Researcher: The starting design is a nanobody against a polymerase nucleotidyl transferase domain-containing protein from Synechococcales. Numbering is sequential along each chain, with no antibody scheme.

Target: MTSIPPPLVTREALRAFTQRLVEHLAPQKVILFGSQARGRARWDSDADILVVMPFEGSSFEQRLTMLQVGASSFPVDLLLCRPEAAAQRYDWGDPFIREALDHGEVLHG

Starting design: QVQLQESGGGLVQAGGSLRLSCAVSGITVSRVWIYWYRQAPGKQRELVAIIRSSGVLWYADSAKGRFTISRDNTKNTVYLQMDNLKPEDTAVYYCNAINDPDNYWGQGTQVTVSS

Predicted starting complex, target first:
């Protein structure tokens, strides 16, 4: 019988990723959501992470910088929002923002 | 300049199918989240489906099992396949691309489902 491979994403890895973001970028919030937060992740599931902080430029380009700073050894699907955009998307009913803010596991903030 | 152009709307009988296209220019479609909304006369705009840049999908309850969102990176286009259409699906359908702080909208395409 083949065993299930160990998870790519662990809480220790998430804390290390979060600590590096906090030390370099001082985000307001870092929140785990999706399958990892719900306890339904497969061994190869990505980490869905919402980061709320002010930044210059586009969220896409800033997200790339943030992934470099975090230096994760695991796959990350990172959602980066300014505080005002997070509030607006929440009010607008974005299901991913609402899931993260209402039911996510807070890693920082 | 980033532009979104919807197409593929039209008149269809209940039970029929349509495929909507959202052609994107000025930004690579796989680098943004694409949302499909619809708005019927006198109603608030309603979120229908999402494709995240990662490829993760989301559907409203009203769309689950009938609608399929997909992306063709070579054509820089997102599609909404709508099957088993109902009169309640009659609306203008909009695609929306978000690259905070930028929020891009298409002009919409009319879908009319006759009973």
């Amino acid at each position: 019988m083949t065993s299930i491979p160990p998870p790519l994403v662990t809480r220790e890895a998430l804390r290390a990723f979060t600590q590096r973001l906090v030390e370099h970028l001082a985000p307001q919030k870092v929140i785990l959501f999706g399958s990892q937060a719900r306890g339904r992740a497969r061994w190869d599931s990505d980490a869905d992470i919402l980061v709320v902080m002010p930044f210059e430029g586009s969220s896409f380009e800033q997200r790339l910088t943030m992934l470099q700073v975090g230096a994760s050894s695991f796959p990350v699907d990172l959602l980066l929002c300014r505080p005002e955009a997070a509030a607006q998307r929440y009010d607008w009913g974005d299901p991913f923002i609402r899931e993260a803010l209402d039911h996510g596991e807070v890693l920082h903030g | 300049q980033v532009q979104l152009q919807e197409s593929g709307g039209g008149l269809v009988q209940a039970g029929g199918s349509l495929r909507l296209s959202c052609a994107v220019s000025g930004i690579t479609v796989s680098r943004v989240w694409i949302y499909w909304y619809r708005q019927a006369p006198g109603k608030q705009r309603e979120l229908v489906a999402i494709i995240r840049s990662s490829g993760v999908l989301w559907y409203a309850d009203s769309a689950k099992g009938r609608f399929t969102i997909s992306r063709d990176n070579t054509k820089n286009t997102v599609y909404l396949q709508m099957d088993n259409l109902k009169p309640e699906d009659t609306a203008v359908y909009y695609c929306n691309a978000i690259n905070d702080p930028d929020n891009y909208w298409g002009q919409g395409t009319q879908v009319t489902v006759s009973s």

How does it sit?

Modeller: The structures and binding effects here are all model predictions, and experiments might show something different. The binder's CDR1 touches target Phe60, Leu79, Arg89, Asp94 and Phe96. CDR2 covers target Pro95 and Phe96 and reaches the acidic Asp48 and Asp77. CDR3 meets target Ser59, Phe60, Arg82 and Arg89, while framework Tyr37 rests on target Trp92. Each variant is built on the best design so far, the reference, and compared with it.

Researcher: Binder Asp100, in CDR3, hydrogen-bonds to target Ser59 and Arg82 and forms a salt bridge with that arginine. True or false: D100Q changes predicted binding very little.

Modeller: True, so the reference stays. Gln100 keeps the Ser59 bonds and lies against target Phe55, Ser59 and Arg82, but loses the salt bridge. The longer side chain's packing may offset the missing charge.

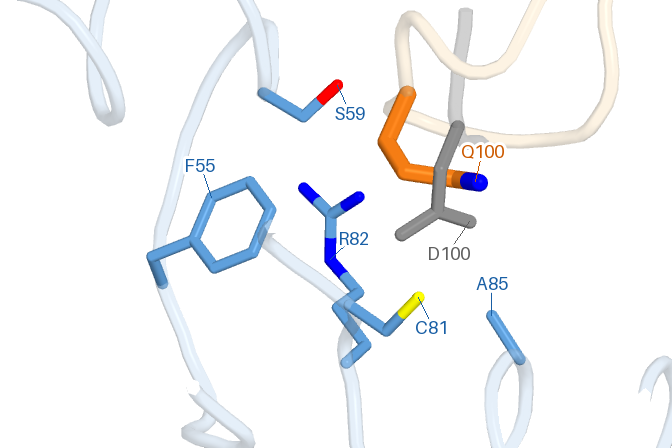
D100Q near target Phe55, Ser59 and Arg82, with the old side chain gray, the new one orange and target residues blue. Each close-up shows one of several predicted models, with close polar atoms joined by dashes; only those that persist from model to model count as bonds in the text.

Researcher: Binder Arg52, in CDR2, forms salt bridges with target Asp48 and Asp77 and touches Phe96. Binder Ile98, in CDR3, leans on target Arg89. Do R52L and I98L together reduce predicted affinity?

Modeller: Yes, sharply, and both are dropped. No reliable binding arrangement emerges. Leucine cannot pair with the aspartates, which is a plausible cause, but the altered branching at 98 could also contribute.

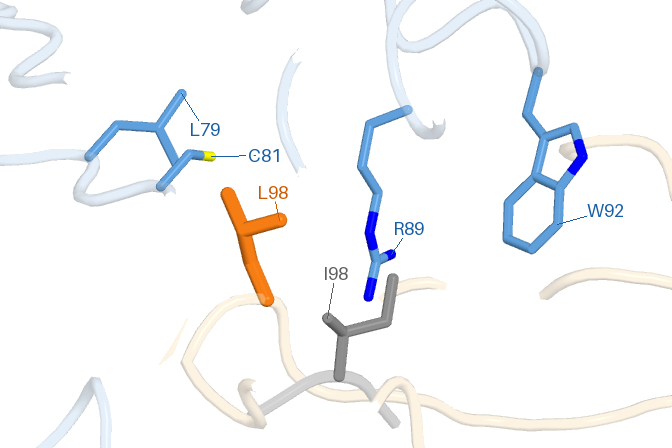
I98L with target Leu79, Cys81, Arg89 and Trp92.

Researcher: In the binder's CDR3, Asn96 grazes target Arg89, and Asn99 hydrogen-bonds to the backbone of target Phe60. Is it predicted to be a worse binder after N96M and N99Q?

Modeller: No, it is predicted to bind better, and this becomes the reference. Met96 only brushes target Trp92, and Gln99 only brushes target Ser58. Such faint contacts don't explain the gain, and neither mutation can be credited alone.

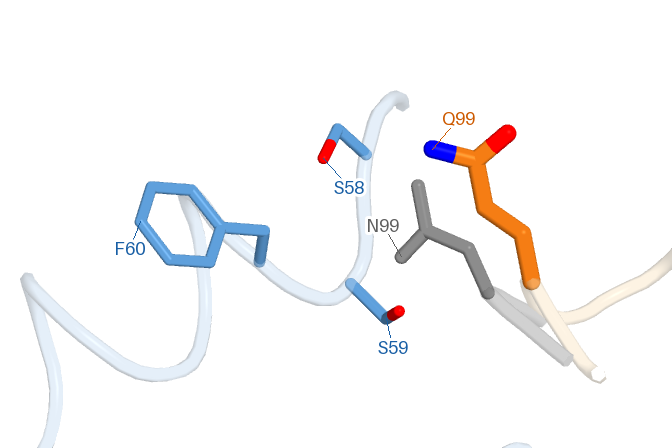
N99Q beside target Ser58, Ser59 and Phe60.

Researcher: Binder Arg31, in CDR1, rests on target Phe60, and binder Ser54, in CDR2, hydrogen-bonds to target Asp77. Is predicted binding enhanced by R31T with S54P?

Modeller: No, it is greatly diminished, with no dependable pose, so the reference stands. Threonine may be too short to cover Phe60, while proline removes a hydroxyl and constrains the loop. Either could be responsible.

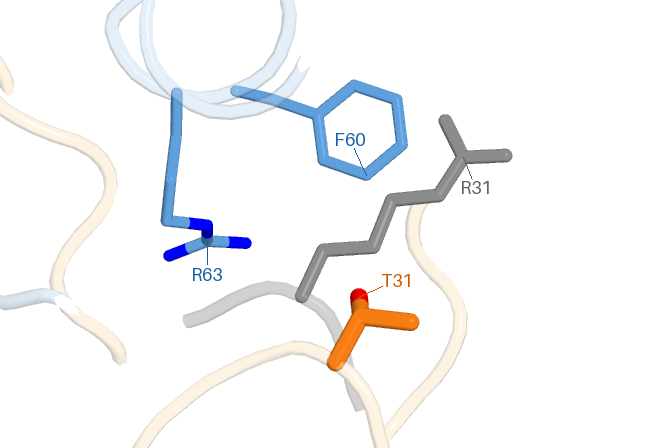
R31T near target Phe60 and Arg63.

Researcher: Binder Trp33, in CDR1, contacts target Leu79 and Phe96. Binder Ile50, in CDR2, contacts target Pro95 and Phe96. In what direction, if any, would W33R with I50L move predicted binding?

Modeller: Far downward, so neither is kept. The binder's placement becomes uncertain. Arginine might bring a positive charge too close to target Arg89, and leucine might fit Pro95 and Phe96 poorly, but the effects can't be separated.

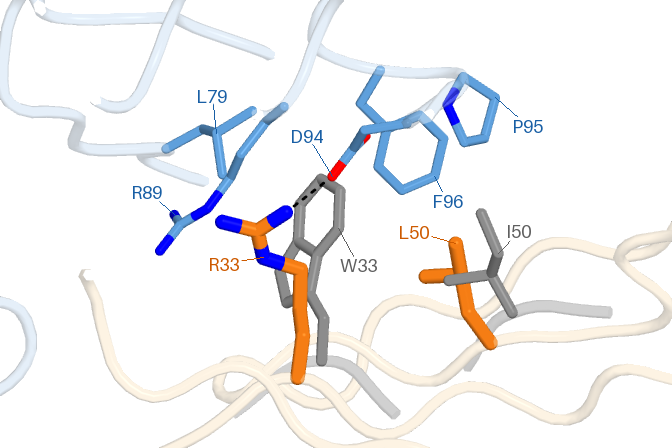
W33R and I50L with target Leu79, Arg89, Asp94, Pro95 and Phe96.

Researcher: Take binder Ser54 alone, with its hydrogen bond to target Asp77. Tell me plainly whether S54G helps or harms predicted binding.

Modeller: It harms it, and serine stays. Gly54 hardly reaches Asp77. The likely cost is the hydroxyl that donates a hydrogen bond to the carboxylate, perhaps along with a floppier loop.

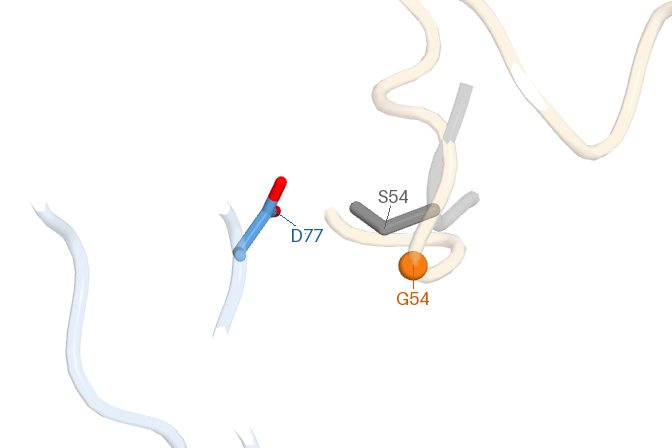
S54G next to target Asp77.

Researcher: In the current reference, binder Asp100 concentrates on target Arg82, through packing, hydrogen bonds and a salt bridge. True or false: D100E changes predicted binding very little.

Modeller: False; predicted binding improves, and Glu100 joins the reference. It retains the salt bridge and a hydrogen bond to the Arg82 backbone, bonds through its own backbone to target Ser59, and also packs against target Phe55, Cys81 and Ala85. Glutamate seems to combine glutamine's reach with aspartate's charge.

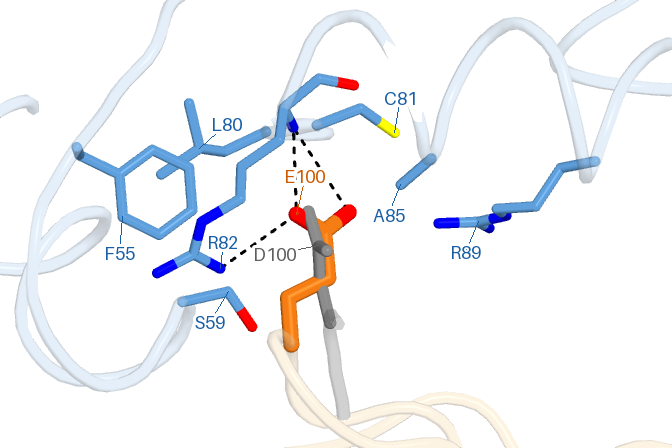
D100E among target Phe55, Ser59, Cys81, Arg82 and Ala85.

Researcher: Binder Arg31 still lies on target Phe60, and binder Glu100 has the contacts you just described. Does R31Q with E100D reduce predicted affinity?

Modeller: Yes, it reduces it, so both are set aside. Gln31 still meets Phe60. Asp100 keeps the salt bridge but no longer packs on target Phe55, Cys81 or Ala85. That fits the previous result, although Gln31 may share the blame.

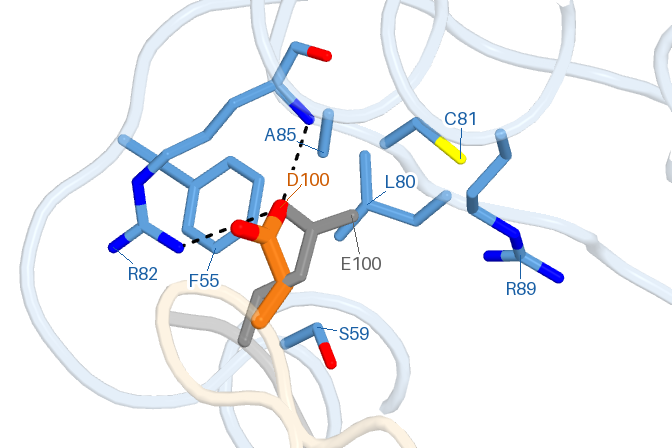
E100D among target Phe55, Ser59, Cys81, Arg82 and Ala85.

Researcher: Binder Ile50 spans target Pro95 and Phe96. Is the design predicted to be a worse binder after I50V alone?

Modeller: Yes, much worse, so isoleucine remains. Val50 touches Phe96 but loses Pro95. Valine is only one carbon smaller, which suggests this hydrophobic patch needs a close fit.

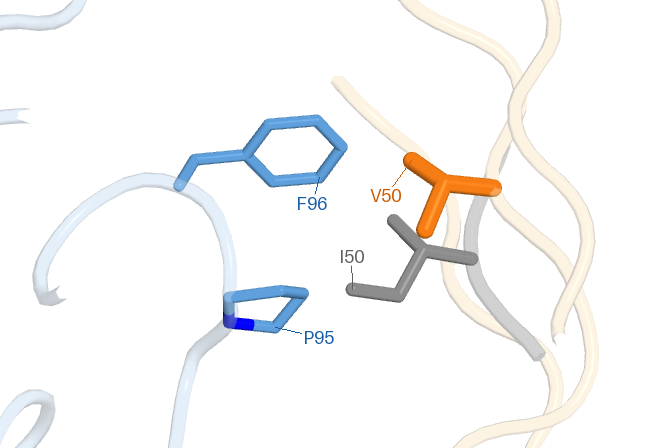
I50V against target Pro95 and Phe96.

Researcher: Binder Tyr35, in CDR1, hydrogen-bonds to target Arg89 and Asp94, while binder Glu100 engages target Ser59, Arg82 and their neighbours. Is predicted binding enhanced by Y35F with E100A?

Modeller: No, it is severely diminished, and the reference is unchanged. No trustworthy complex is predicted. Phenylalanine lacks tyrosine's hydroxyl, and alanine lacks glutamate's charge and reach, so two polar anchors probably go at once.

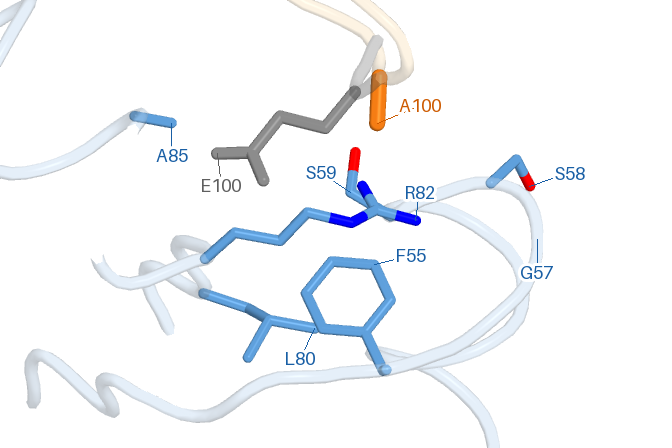
E100A laid onto the earlier design's pose, near target Phe55, Ser59, Arg82 and Ala85.

Researcher: Binder Trp33 sits against target Leu79 and Phe96, and binder Met96 now has no persistent target contact. Which way, if at all, would W33D with M96N move predicted binding?

Modeller: Upward, and both enter the reference. Asp33 lightly touches target Leu79 and Arg89, and the restored Asn96 makes no lasting contact. A negative charge may suit the surroundings of Arg89, but no salt bridge appears, and the contacts leave the gain unexplained. The tryptophan, at least, looks dispensable in this combination.

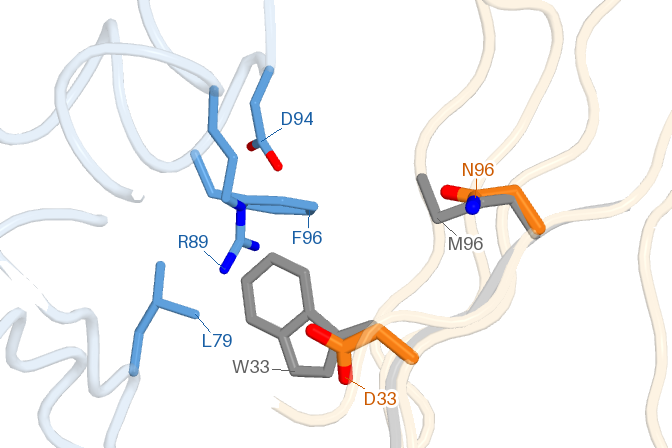
W33D and M96N with target Leu79, Arg89, Asp94 and Phe96.

Researcher: Back to binder Arg31 on target Phe60. Plainly, is R31Y predicted to help or harm binding?

Modeller: It helps, and Tyr31 is carried forward. Its partner is still Phe60. A rigid aromatic ring probably packs against phenylalanine better than a flexible, charged side chain does.

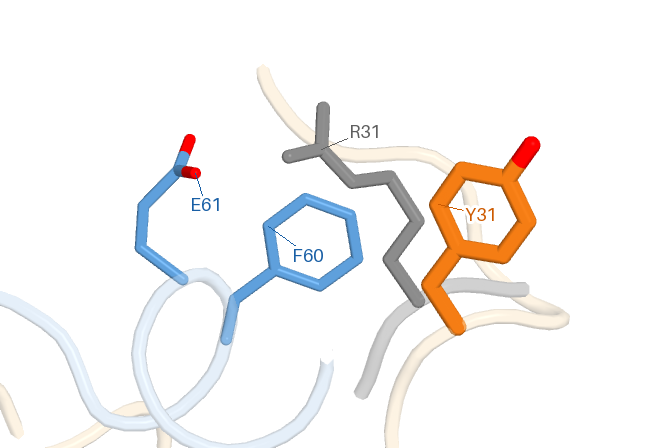
R31Y beside target Phe60 and Glu61.

Researcher: Binder Trp58, in CDR2, covers target Pro95 and Phe96. Binder Glu100 holds target Ser59 and Arg82 and packs on Phe55, Cys81 and Ala85. True or false: W58I with E100I changes predicted binding very little.

Modeller: False; predicted binding deteriorates badly, no convincing pose remains, and both are discarded. Isoleucine offers neither tryptophan's broad face nor glutamate's polar tip. Either loss could account for it.

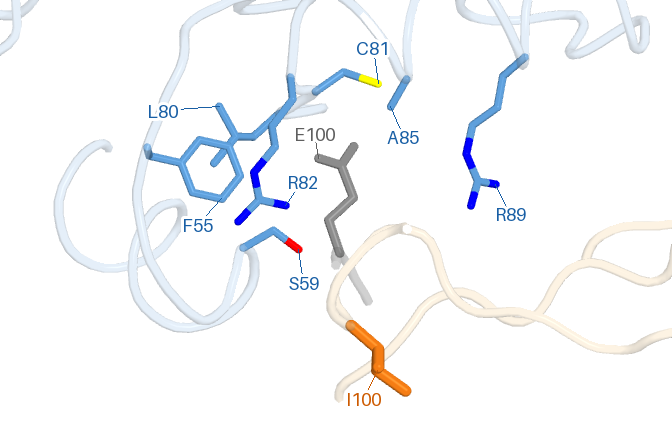
E100I among target Phe55, Ser59, Cys81, Arg82 and Ala85.

Researcher: Binder Tyr31 rests against target Phe60. Does Y31F reduce predicted affinity?

Modeller: No, it leaves it about as is, and the reference keeps tyrosine. Phe31 also packs on Phe60, suggesting that the ring does the work and the hydroxyl adds little.

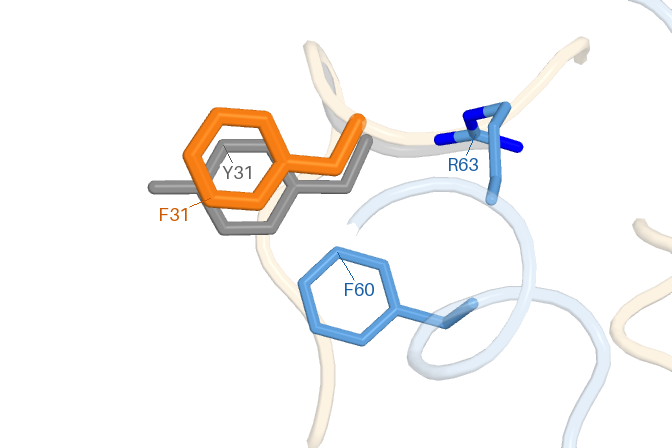
Y31F near target Phe60 and Arg63.

Researcher: Binder Thr28, in CDR1, has no regular target contact, whereas nearby Tyr31 has target Phe60. Is it predicted to be a worse binder after T28I and Y31R?

Modeller: Yes, it is predicted to bind worse, so neither stays. Ile28 finds no steady partner, and Arg31 still touches Phe60. Elsewhere, binder Pro101 gains packing on target Arg82, but binder Ser54, Ile98 and Glu100 lose packing on target Asp77, Arg89 and Phe55, respectively. The decline fits a preference for a ring at 31, though Ile28 may contribute.

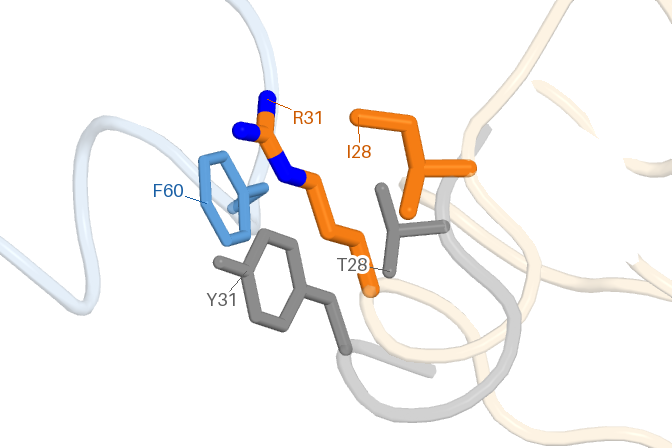
Y31R and T28I with target Phe60.

Researcher: Binder Glu100 has its salt bridge to target Arg82, its bonds to Ser59 and its surrounding packing. Is predicted binding enhanced by E100H?

Modeller: No, it is greatly diminished, and glutamate stays. His100 merely lies against Arg82, without the salt bridge or hydrogen bonds. Binder Trp105 picks up target Trp92, while binder Ser54 stops packing on target Asp77. Since neutral glutamine roughly matched aspartate earlier, the ring's shape probably matters as well as the lost charge.

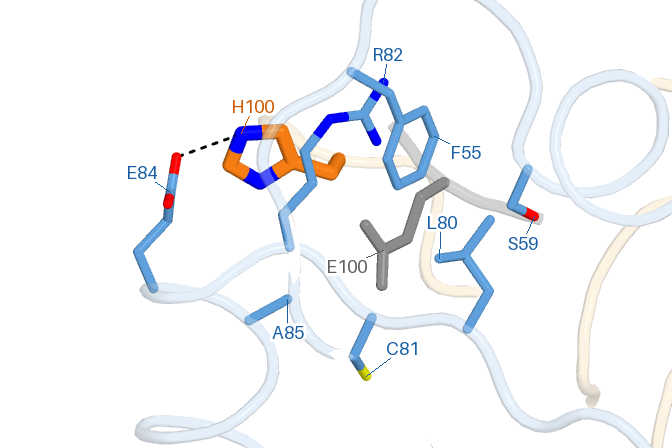
E100H among target Phe55, Ser59, Cys81, Arg82 and Ala85.

Researcher: Which design comes out best overall?

Modeller: The one carrying R31Y, W33D, N99Q and D100E, with position 96 back at asparagine. It is predicted to bind far better than the start, with a confidently modelled interface.

Final design: QVQLQESGGGLVQAGGSLRLSCAVSGITVSYVDIYWYRQAPGKQRELVAIIRSSGVLWYADSAKGRFTISRDNTKNTVYLQMDNLKPEDTAVYYCNAIQEPDNYWGQGTQVTVSS

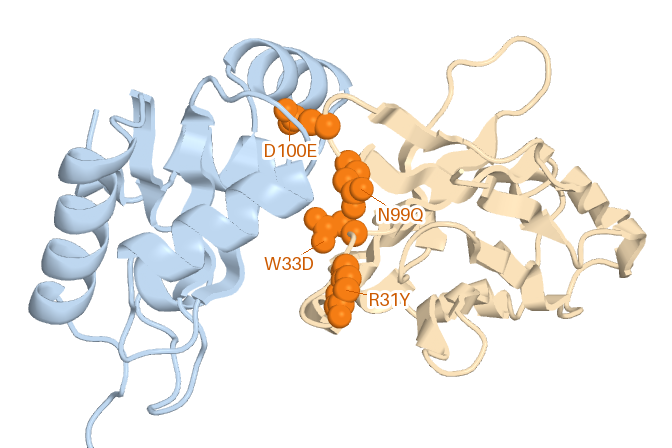
The whole final complex, with the target pale blue, the binder pale orange and side chains that differ from the start as orange spheres.

Researcher: So what does this target want from a binder?

Modeller: The predictions favor close hydrophobic cover of target Pro95 and Phe96 by binder Ile50 and Trp58, supported by Leu47 and Val56. They favor an aromatic ring at binder 31 against target Phe60, which binder Gln99 also touches. At binder 100 they favor glutamate, charged to pair with target Arg82 and long enough to reach Phe55, Cys81 and Ala85.

They also favor keeping binder Ser54's hydroxyl for target Asp77. Binder Arg52 pairs with target Asp48 and Asp77, binder Tyr35 bonds to target Arg89 and Asp94, and binder Ile98 packs on Arg89. These three and Trp58 look worth preserving, though each is changed only alongside another mutation. Binder 33 need not be bulky.

The clearest changes to avoid on the binder, by these predictions, are shortening Ile50 to valine, removing Ser54's side chain and putting histidine at 100.